# Mutating a minibinder against a molybdopterin synthase subunit

The starting design is a 63-residue helical minibinder that lays its first two helices against the sulfur carrier subunit of molybdopterin synthase from Hypocreomycetidae. All structures and outcomes here are computed predictions, plausible but untested by experiment.

Target sequence: MSATAASTGQCTVLYFAAASSYTGRESETFPAPVPLAQLLAAVERRHPGIRARVLDSCLVTVNLDYVDVPQPGIDDAGVVIQAADEVAIIPPVSSG

Starting binder: SPDMELLYILYQIFLGASPSEKRAAARQTYKAAKRVEKEVPPEYLPAIRAMIEYLEEVLKELQ

Here is the predicted structure of the unmutated complex.
Amino acid sequence: MSATAASTGQCTVLYFAAASSYTGRESETFPAPVPLAQLLAAVERRHPGIRARVLDSCLVTVNLDYVDVPQPGIDDAGVVIQAADEVAIIPPVSSG
Amino acid sequence: SPDMELLYILYQIFLGASPSEKRAAARQTYKAAKRVEKEVPPEYLPAIRAMIEYLEEVLKELQ
Repeated sequence: MSATAASTGQCTVLYFAAASSYTGRESETFPAPVPLAQLLAAVERRHPGIRARVLDSCLVTVNLDYVDVPQPGIDDAGVVIQAADEVAIIPPVSSG
Repeated sequence: SPDMELLYILYQIFLGASPSEKRAAARQTYKAAKRVEKEVPPEYLPAIRAMIEYLEEVLKELQ
């Protein structure tokens, strides 16, 4: 067993509402562990434009805990997403 | 409370979810309700547990 080769697993990104409509999927899996910033970059690579159209306006939770959406070049790491974590993309639907 | 606000948001998403999204939304709402159950004052436990039981039945039907 090697930590480099065998320490990875998968996390799940859950897409709700407009995020599901944009991606055409209810969920996707990605390799973990991965810093949230890198995970969202991978999401953007699979779904071009999603950052400006969805992620900038959405709530993000990791296992039901709110997290800030990391900004490129600012965050020093933020939360690290672990194997089996669930990252929910929850667009707000009202402007109050 | 942030946990109660998240529960409300997820429940609204669940109610409006398409058939393909219903299971995932119900599952997240269920988990949020279980967190609220641990922190809510005892006088609110019957209402929260009723929601949990409802969501458990929904999840059985969607499986």

On binder helix 1, Leu6 nestles against target Thr61, Leu64 and Tyr66, while Ile13 meets target Phe16. On helix 2, Ala25 and Gln28 also touch that phenylalanine, and Glu21 hydrogen-bonds to target Ser20. Binder Arg27 and Lys31 form salt bridges with target Glu86, as binder Arg35 does with target Asp65.

Each variant is made from the best binder so far, the incumbent, and its mutations carry forward only if it wins.

## I13F+E21H

Would I13F+E21H outcompete the starting design for the target?

Result: No, it is predicted to lose. Rings replace binder Ile13, against target Phe16, and binder Glu21, bonded to target Ser20. The variant cannot be placed reliably on the target, so neither mutation can be singled out.

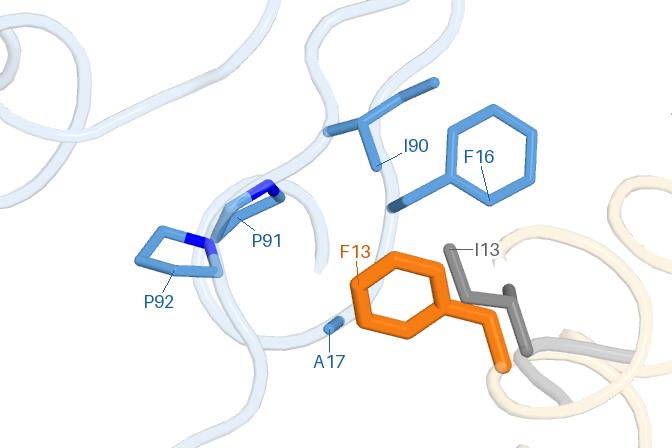
I13F near target Phe16 and Ile90, with the old side chain gray, the new one orange and target residues blue. Each close-up shows one of several predicted models, with close polar atoms joined by dashes; only those that persist from model to model count as bonds in the text.

## L6T

Is L6T predicted to strengthen or weaken binding?

Result: It is predicted to weaken it greatly. Binder Leu6 sits against target Thr61, Leu64 and Tyr66, and with threonine no convincing complex forms. The shorter, more polar side chain probably cannot cover this largely hydrophobic patch.

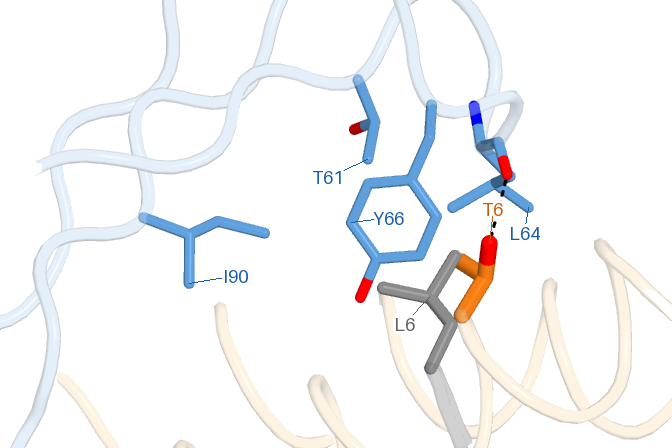
L6T beside target Thr61, Leu64 and Tyr66.

## Q28H+A32F

Is Q28H+A32F something I'd regret ordering?

Result: Probably; predicted binding gets far worse. Binder Gln28 touches target Leu14 and Phe16 and hydrogen-bonds to target Glu86, while binder Ala32 grazes target Leu64. The rings may crowd this face of helix 2, though their placement is uncertain.

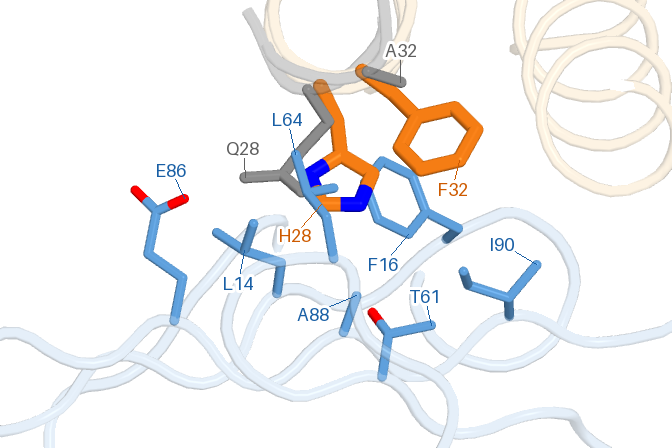
Q28H+A32F near target Leu14, Phe16, Leu64 and Glu86.

## R27N+K31A

Would R27N+K31A bind any differently from the incumbent?

Result: Yes, far more weakly in the prediction. Neutral residues replace the binder's salt-bridge partners for target Glu86, and no dependable binding arrangement emerges. Losing both positive charges together may be the cause.

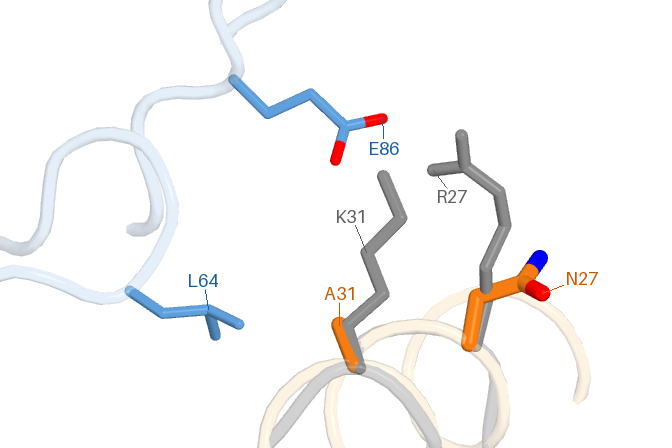
R27N+K31A overlaid on the earlier design's pose, near target Leu64 and Glu86.

## I13F+S20R+E21Q+K31Y

Would this combination outcompete the incumbent?

Result: No, it is expected to lose. Binder Phe13 reaches target Ala17, binder Arg20 and Gln21 lean on target Glu26, and Gln21 adds a hydrogen bond to the backbone of target Tyr15. However, binder Tyr31 has no salt bridge to target Glu86, binder Ala25 leaves target Phe16, and binder Arg35 loses its backbone bond to target Leu64. New contacts need not add up to a better design.

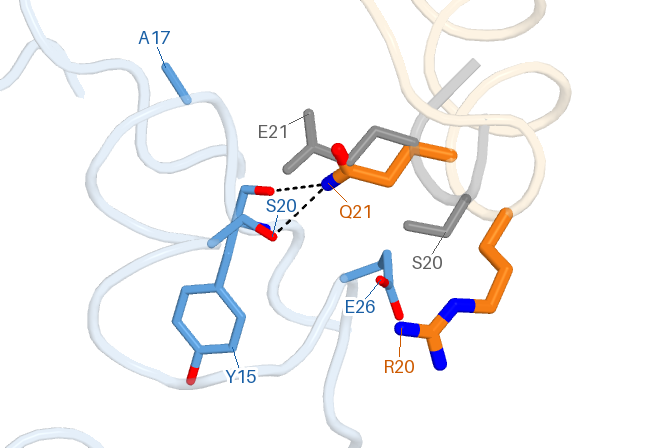
S20R and E21Q near target Tyr15, Ser20 and Glu26.

## K31I+V36I

Is K31I+V36I predicted to strengthen or weaken binding?

Result: It is predicted to weaken it sharply. Binder Ile31 cannot keep lysine's salt bridge to target Glu86, and binder Val36 has no steady target contact to lose. Without a trustworthy complex, the size of the drop is unexplained.

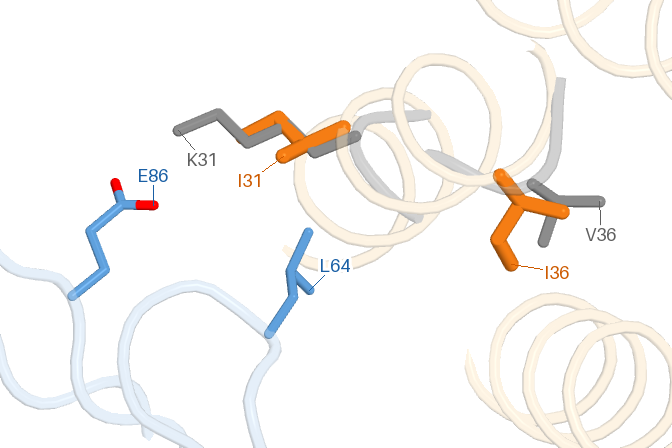
K31I+V36I overlaid on the earlier design's pose, with target Leu64 and Glu86.

## I13E

Would I regret ordering I13E?

Result: Probably; modelled binding gets worse. Binder Glu13 still touches target Phe16 and also reaches target Ile90. Both are hydrophobic, so the likely cost is drawing a charged group away from water without giving it a partner.

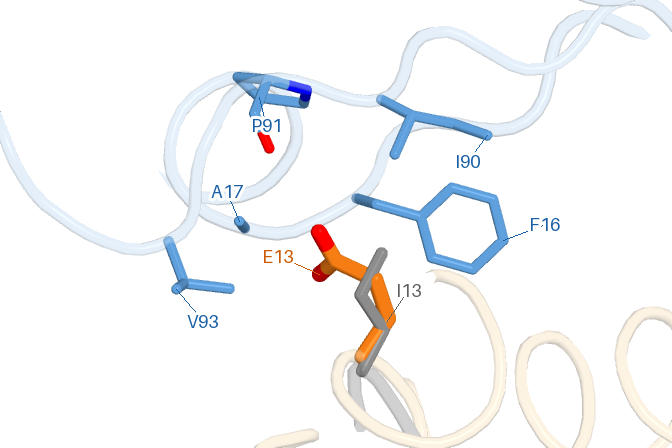
I13E beside target Phe16 and Ile90.

## L6F+L10K+A24M+Q28M

Would these mutations change how the binder holds the target?

Result: Yes, the predicted hold is far weaker. Binder Leu6 and Gln28, both well engaged, are replaced, and position 24 grows beside target Phe16. Binder Lys10 brings a charge where leucine brushes target Leu64 and Ile90. The complex is too uncertain to assign blame.

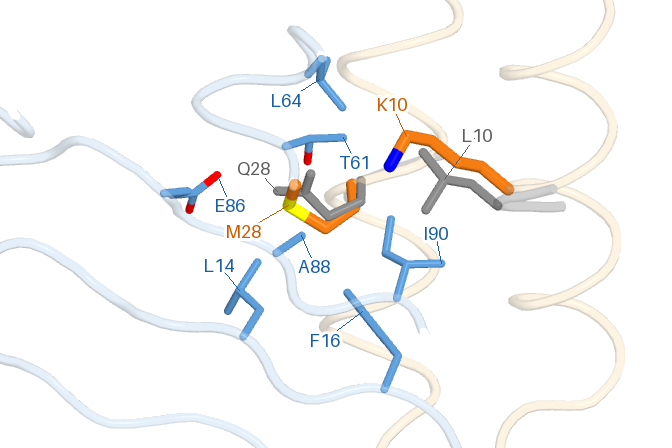
L10K and Q28M overlaid on the earlier design's pose, near target Phe16, Leu64 and Ile90.

## I13Y+S20R+R27K+K31R

Would this variant beat the incumbent to the target?

Result: No, it is predicted to lose. Binder positions 27 and 31, which face target Glu86, stay positive, while position 13 gains a ring and position 20 a charge. No clear docking emerges, so preserving those positive charges is apparently not enough.

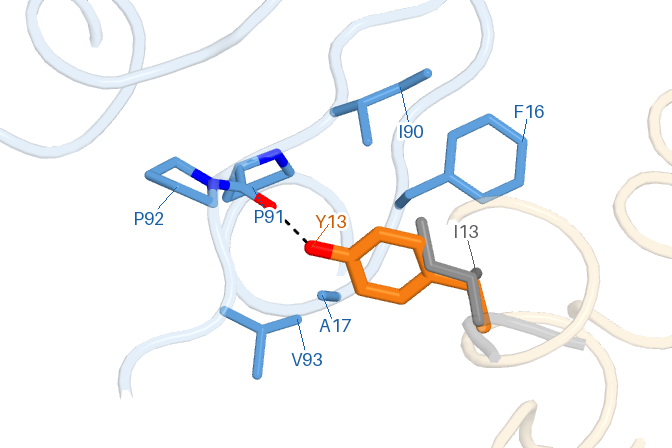
I13Y near target Phe16, Ala17 and Ile90.

## P2K+E21Q+K31I+K60E

Is this combination predicted to strengthen or weaken binding?

Result: It is predicted to weaken it. Binder Lys2 settles against target Tyr66, but binder Gln21 trades the hydrogen bond to target Ser20 for contact with target Glu26. Binder Ile31 keeps target Leu64 without the salt bridge, and binder Glu60 stays outside the interface. The polar losses may outweigh the gains.

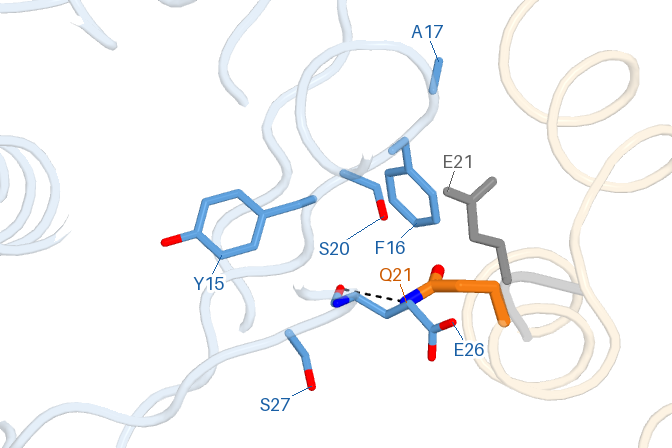
E21Q near target Ser20 and Glu26.

## S20T+E21D+Q28G+R35E

Is this a variant I'd regret ordering?

Result: Probably; computed binding gets much worse. Binder Glu35 puts a negative charge where arginine pairs with target Asp65, and binder Gly28 removes a side chain that touches target Phe16. Repulsion and a looser helix are plausible, but there is no reliable structure to check.

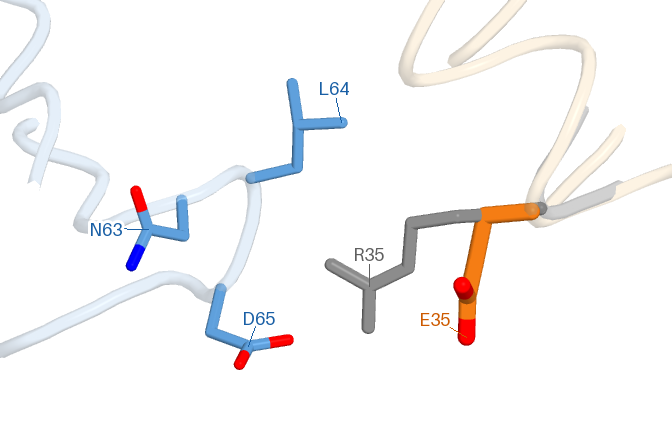
R35E overlaid on the earlier design's pose, near target Asn63, Leu64 and Asp65.

## A24Q+R35K

Would A24Q+R35K bind any differently from the incumbent?

Result: Yes, it is predicted to bind more strongly, and becomes the incumbent. Binder Ala24 only grazes target Phe16, whereas Gln24 lies against target Leu14, Phe16 and Glu26 and hydrogen-bonds to the backbone of target Tyr15 and Glu26. Binder Lys35 keeps the salt bridge to target Asp65 but drops arginine's other contacts, and binder Ala25 leaves target Phe16. Glutamine's reach and amide group plausibly suit this site, though the pair does not isolate their effect.

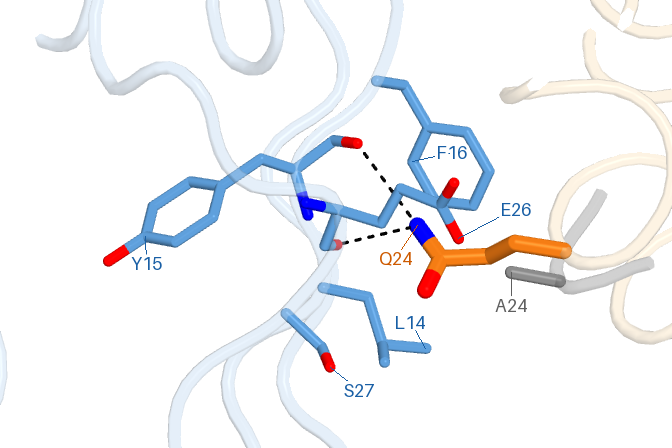
A24Q beside target Leu14, Tyr15, Phe16 and Glu26.

## E5V+E21H

Would E5V+E21H outcompete the new incumbent?

Result: No, it is expected to lose heavily. Binder position 5 still just brushes target Tyr66, and binder His21 keeps the bond to target Ser20 while touching target Glu26. These contacts do not explain the loss.

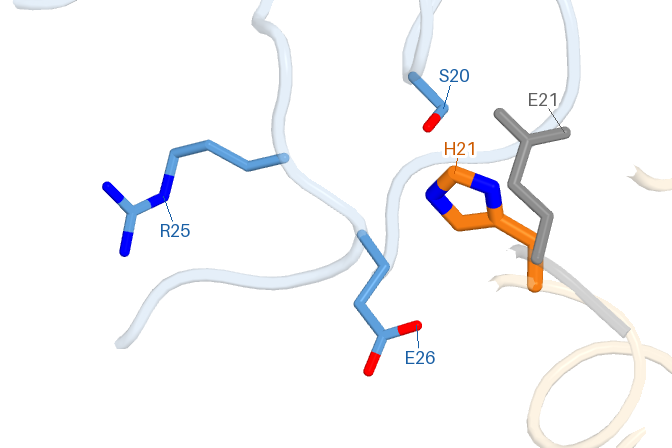
E21H near target Ser20, Arg25 and Glu26.

## E5L+I9M+I13Y+S20R

Is this variant predicted to strengthen or weaken binding?

Result: It is predicted to weaken it. Binder Met9 firms up contact with target Leu59 and Ile90, binder Tyr13 reaches target Ala17, and positions 5 and 20 remain peripheral. Binder Gln24 loses its backbone bond to target Tyr15, so the added bulk may shift the fit.

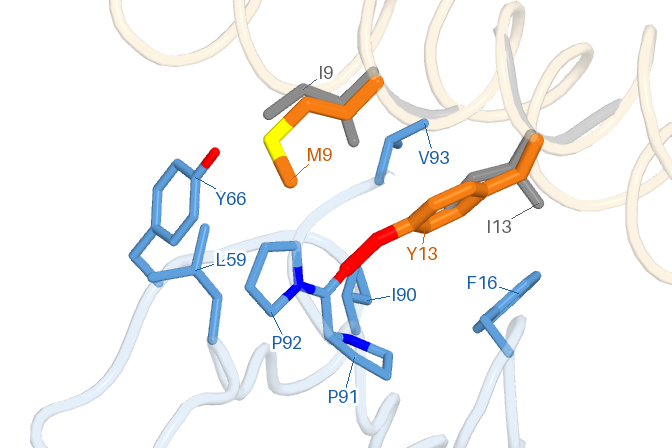
I9M and I13Y near target Phe16, Leu59 and Ile90.

## Q28V

Is Q28V something I'd regret ordering?

Result: No, predicted binding improves, and Q28V joins the incumbent. Binder Val28 keeps contact with target Phe16 while giving up target Leu14 and the hydrogen bond to target Glu86. A compact hydrophobic group probably suits the aromatic ring better, and the hydrogen bond may not repay the cost of taking glutamine out of water.

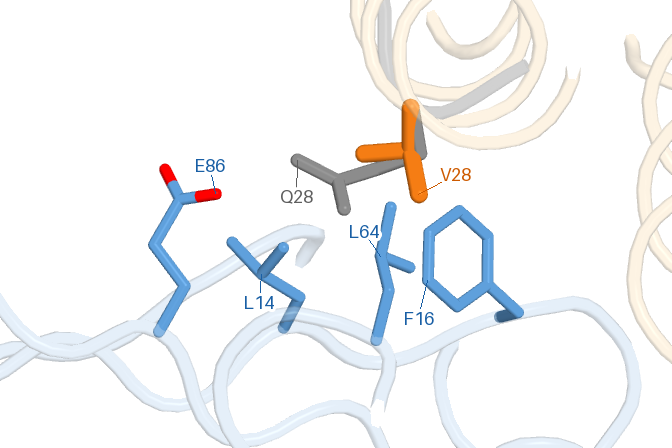
Q28V near target Leu14, Phe16 and Glu86.

## Q24S

Would Q24S bind any differently from the incumbent?

Result: Yes, more weakly, as modelled. Binder Gln24 spans target Leu14, Phe16 and Glu26, bonding to the last one's backbone, whereas serine only skims the latter two. This single mutation suggests that polarity here needs enough length to reach the target.

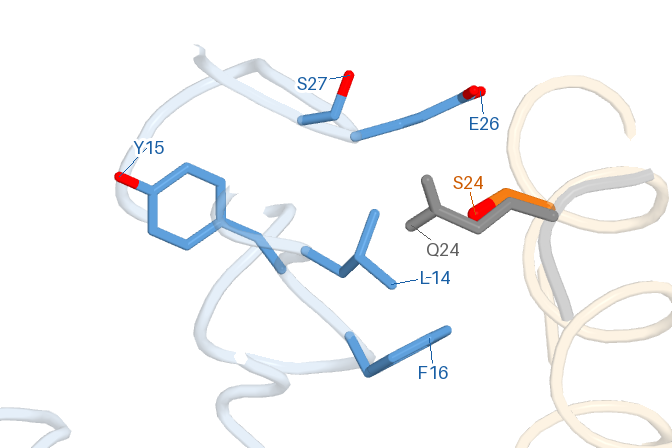
Q24S near target Leu14, Phe16 and Glu26.

## L10I+V28S

Would L10I+V28S outcompete the incumbent?

Result: No, it is predicted to lose by a wide margin. Binder Leu10 rests on target Ile90 in the incumbent, and binder Val28 on target Phe16. Altered branching and a new hydroxyl may disrupt this hydrophobic fit, though the variant finds no settled position.

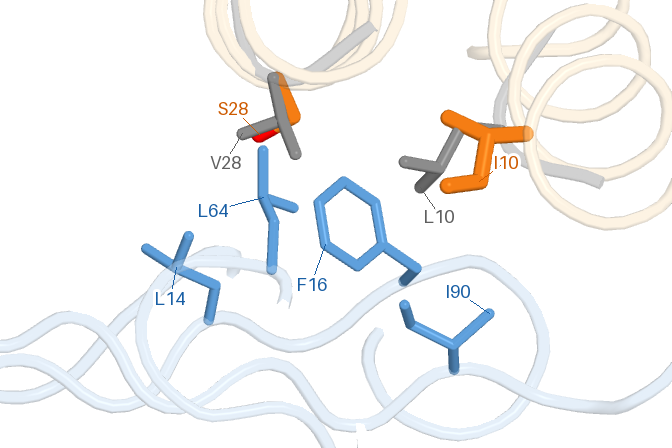
L10I+V28S overlaid on the earlier design's pose, near target Phe16 and Ile90.

## E21T+R27K

Is E21T+R27K predicted to strengthen or weaken binding?

Result: It is predicted to weaken it. Binder Thr21 loses the hydrogen bond to target Ser20, and binder Lys27 loses the salt bridge to target Glu86 despite staying positive. Both replacements may simply be too short.

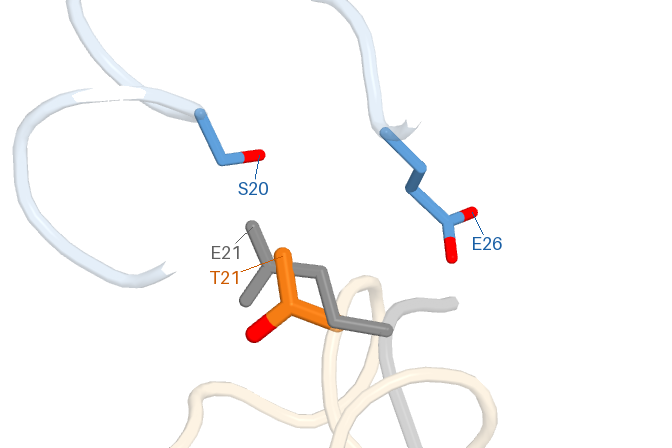
E21T near target Ser20 and Glu26.

## S20G+Y30R+K31A+E61A

Would I regret ordering this combination?

Result: No, predicted binding improves, making it the incumbent. Binder Ala31 gives up the salt bridge to target Glu86, which binder Arg27 still engages. Binder Gly20 only grazes target Glu26, and binder Arg30 and Ala61 make no lasting target contact. The contacts do not explain the gain, but Lys31 appears dispensable in this setting.

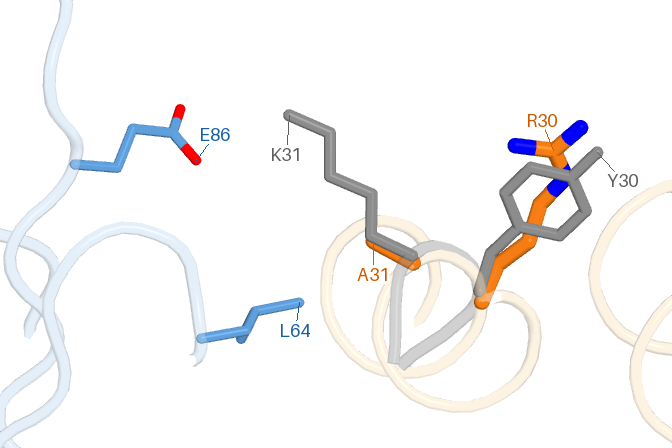
Y30R and K31A, with target Leu64 and Glu86.

## The design and its interface

The best design carries S20G+A24Q+Q28V+Y30R+K31A+R35K+E61A. Its interface is confidently modelled, and it is predicted to bind far better than the start.

Final binder: SPDMELLYILYQIFLGASPGEKRQAARVTRAAAKKVEKEVPPEYLPAIRAMIEYLEEVLKALQ

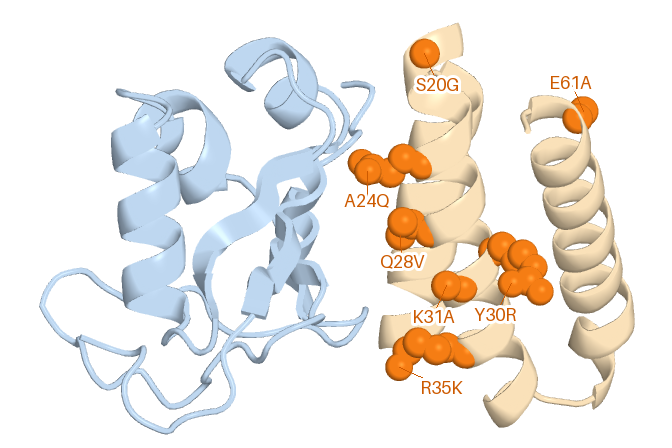
The final complex, with the target pale blue, the binder pale orange and side chains that differ from the start as orange spheres.

The predictions favor aliphatic side chains over the target's hydrophobic surface: binder Leu6 against target Thr61, Leu64 and Tyr66, and binder Ile13 and Val28 against target Phe16. Binder Pro2 and Ile9 extend the contact to target Tyr66 and Val93.

Around these, they favor long polar side chains. Binder Gln24 reaches the backbone of target Glu26, binder Glu21 bonds to target Ser20, and binder Arg27 and Lys35 pair with target Glu86 and Asp65, respectively.

The clearest things to avoid in the binder are a small polar residue at 6, a negative charge at 13 and a short side chain at 24. Aromatic rings at 13 and replacements for Glu21 or Arg27 are also disfavored, though that evidence comes only from combined mutations.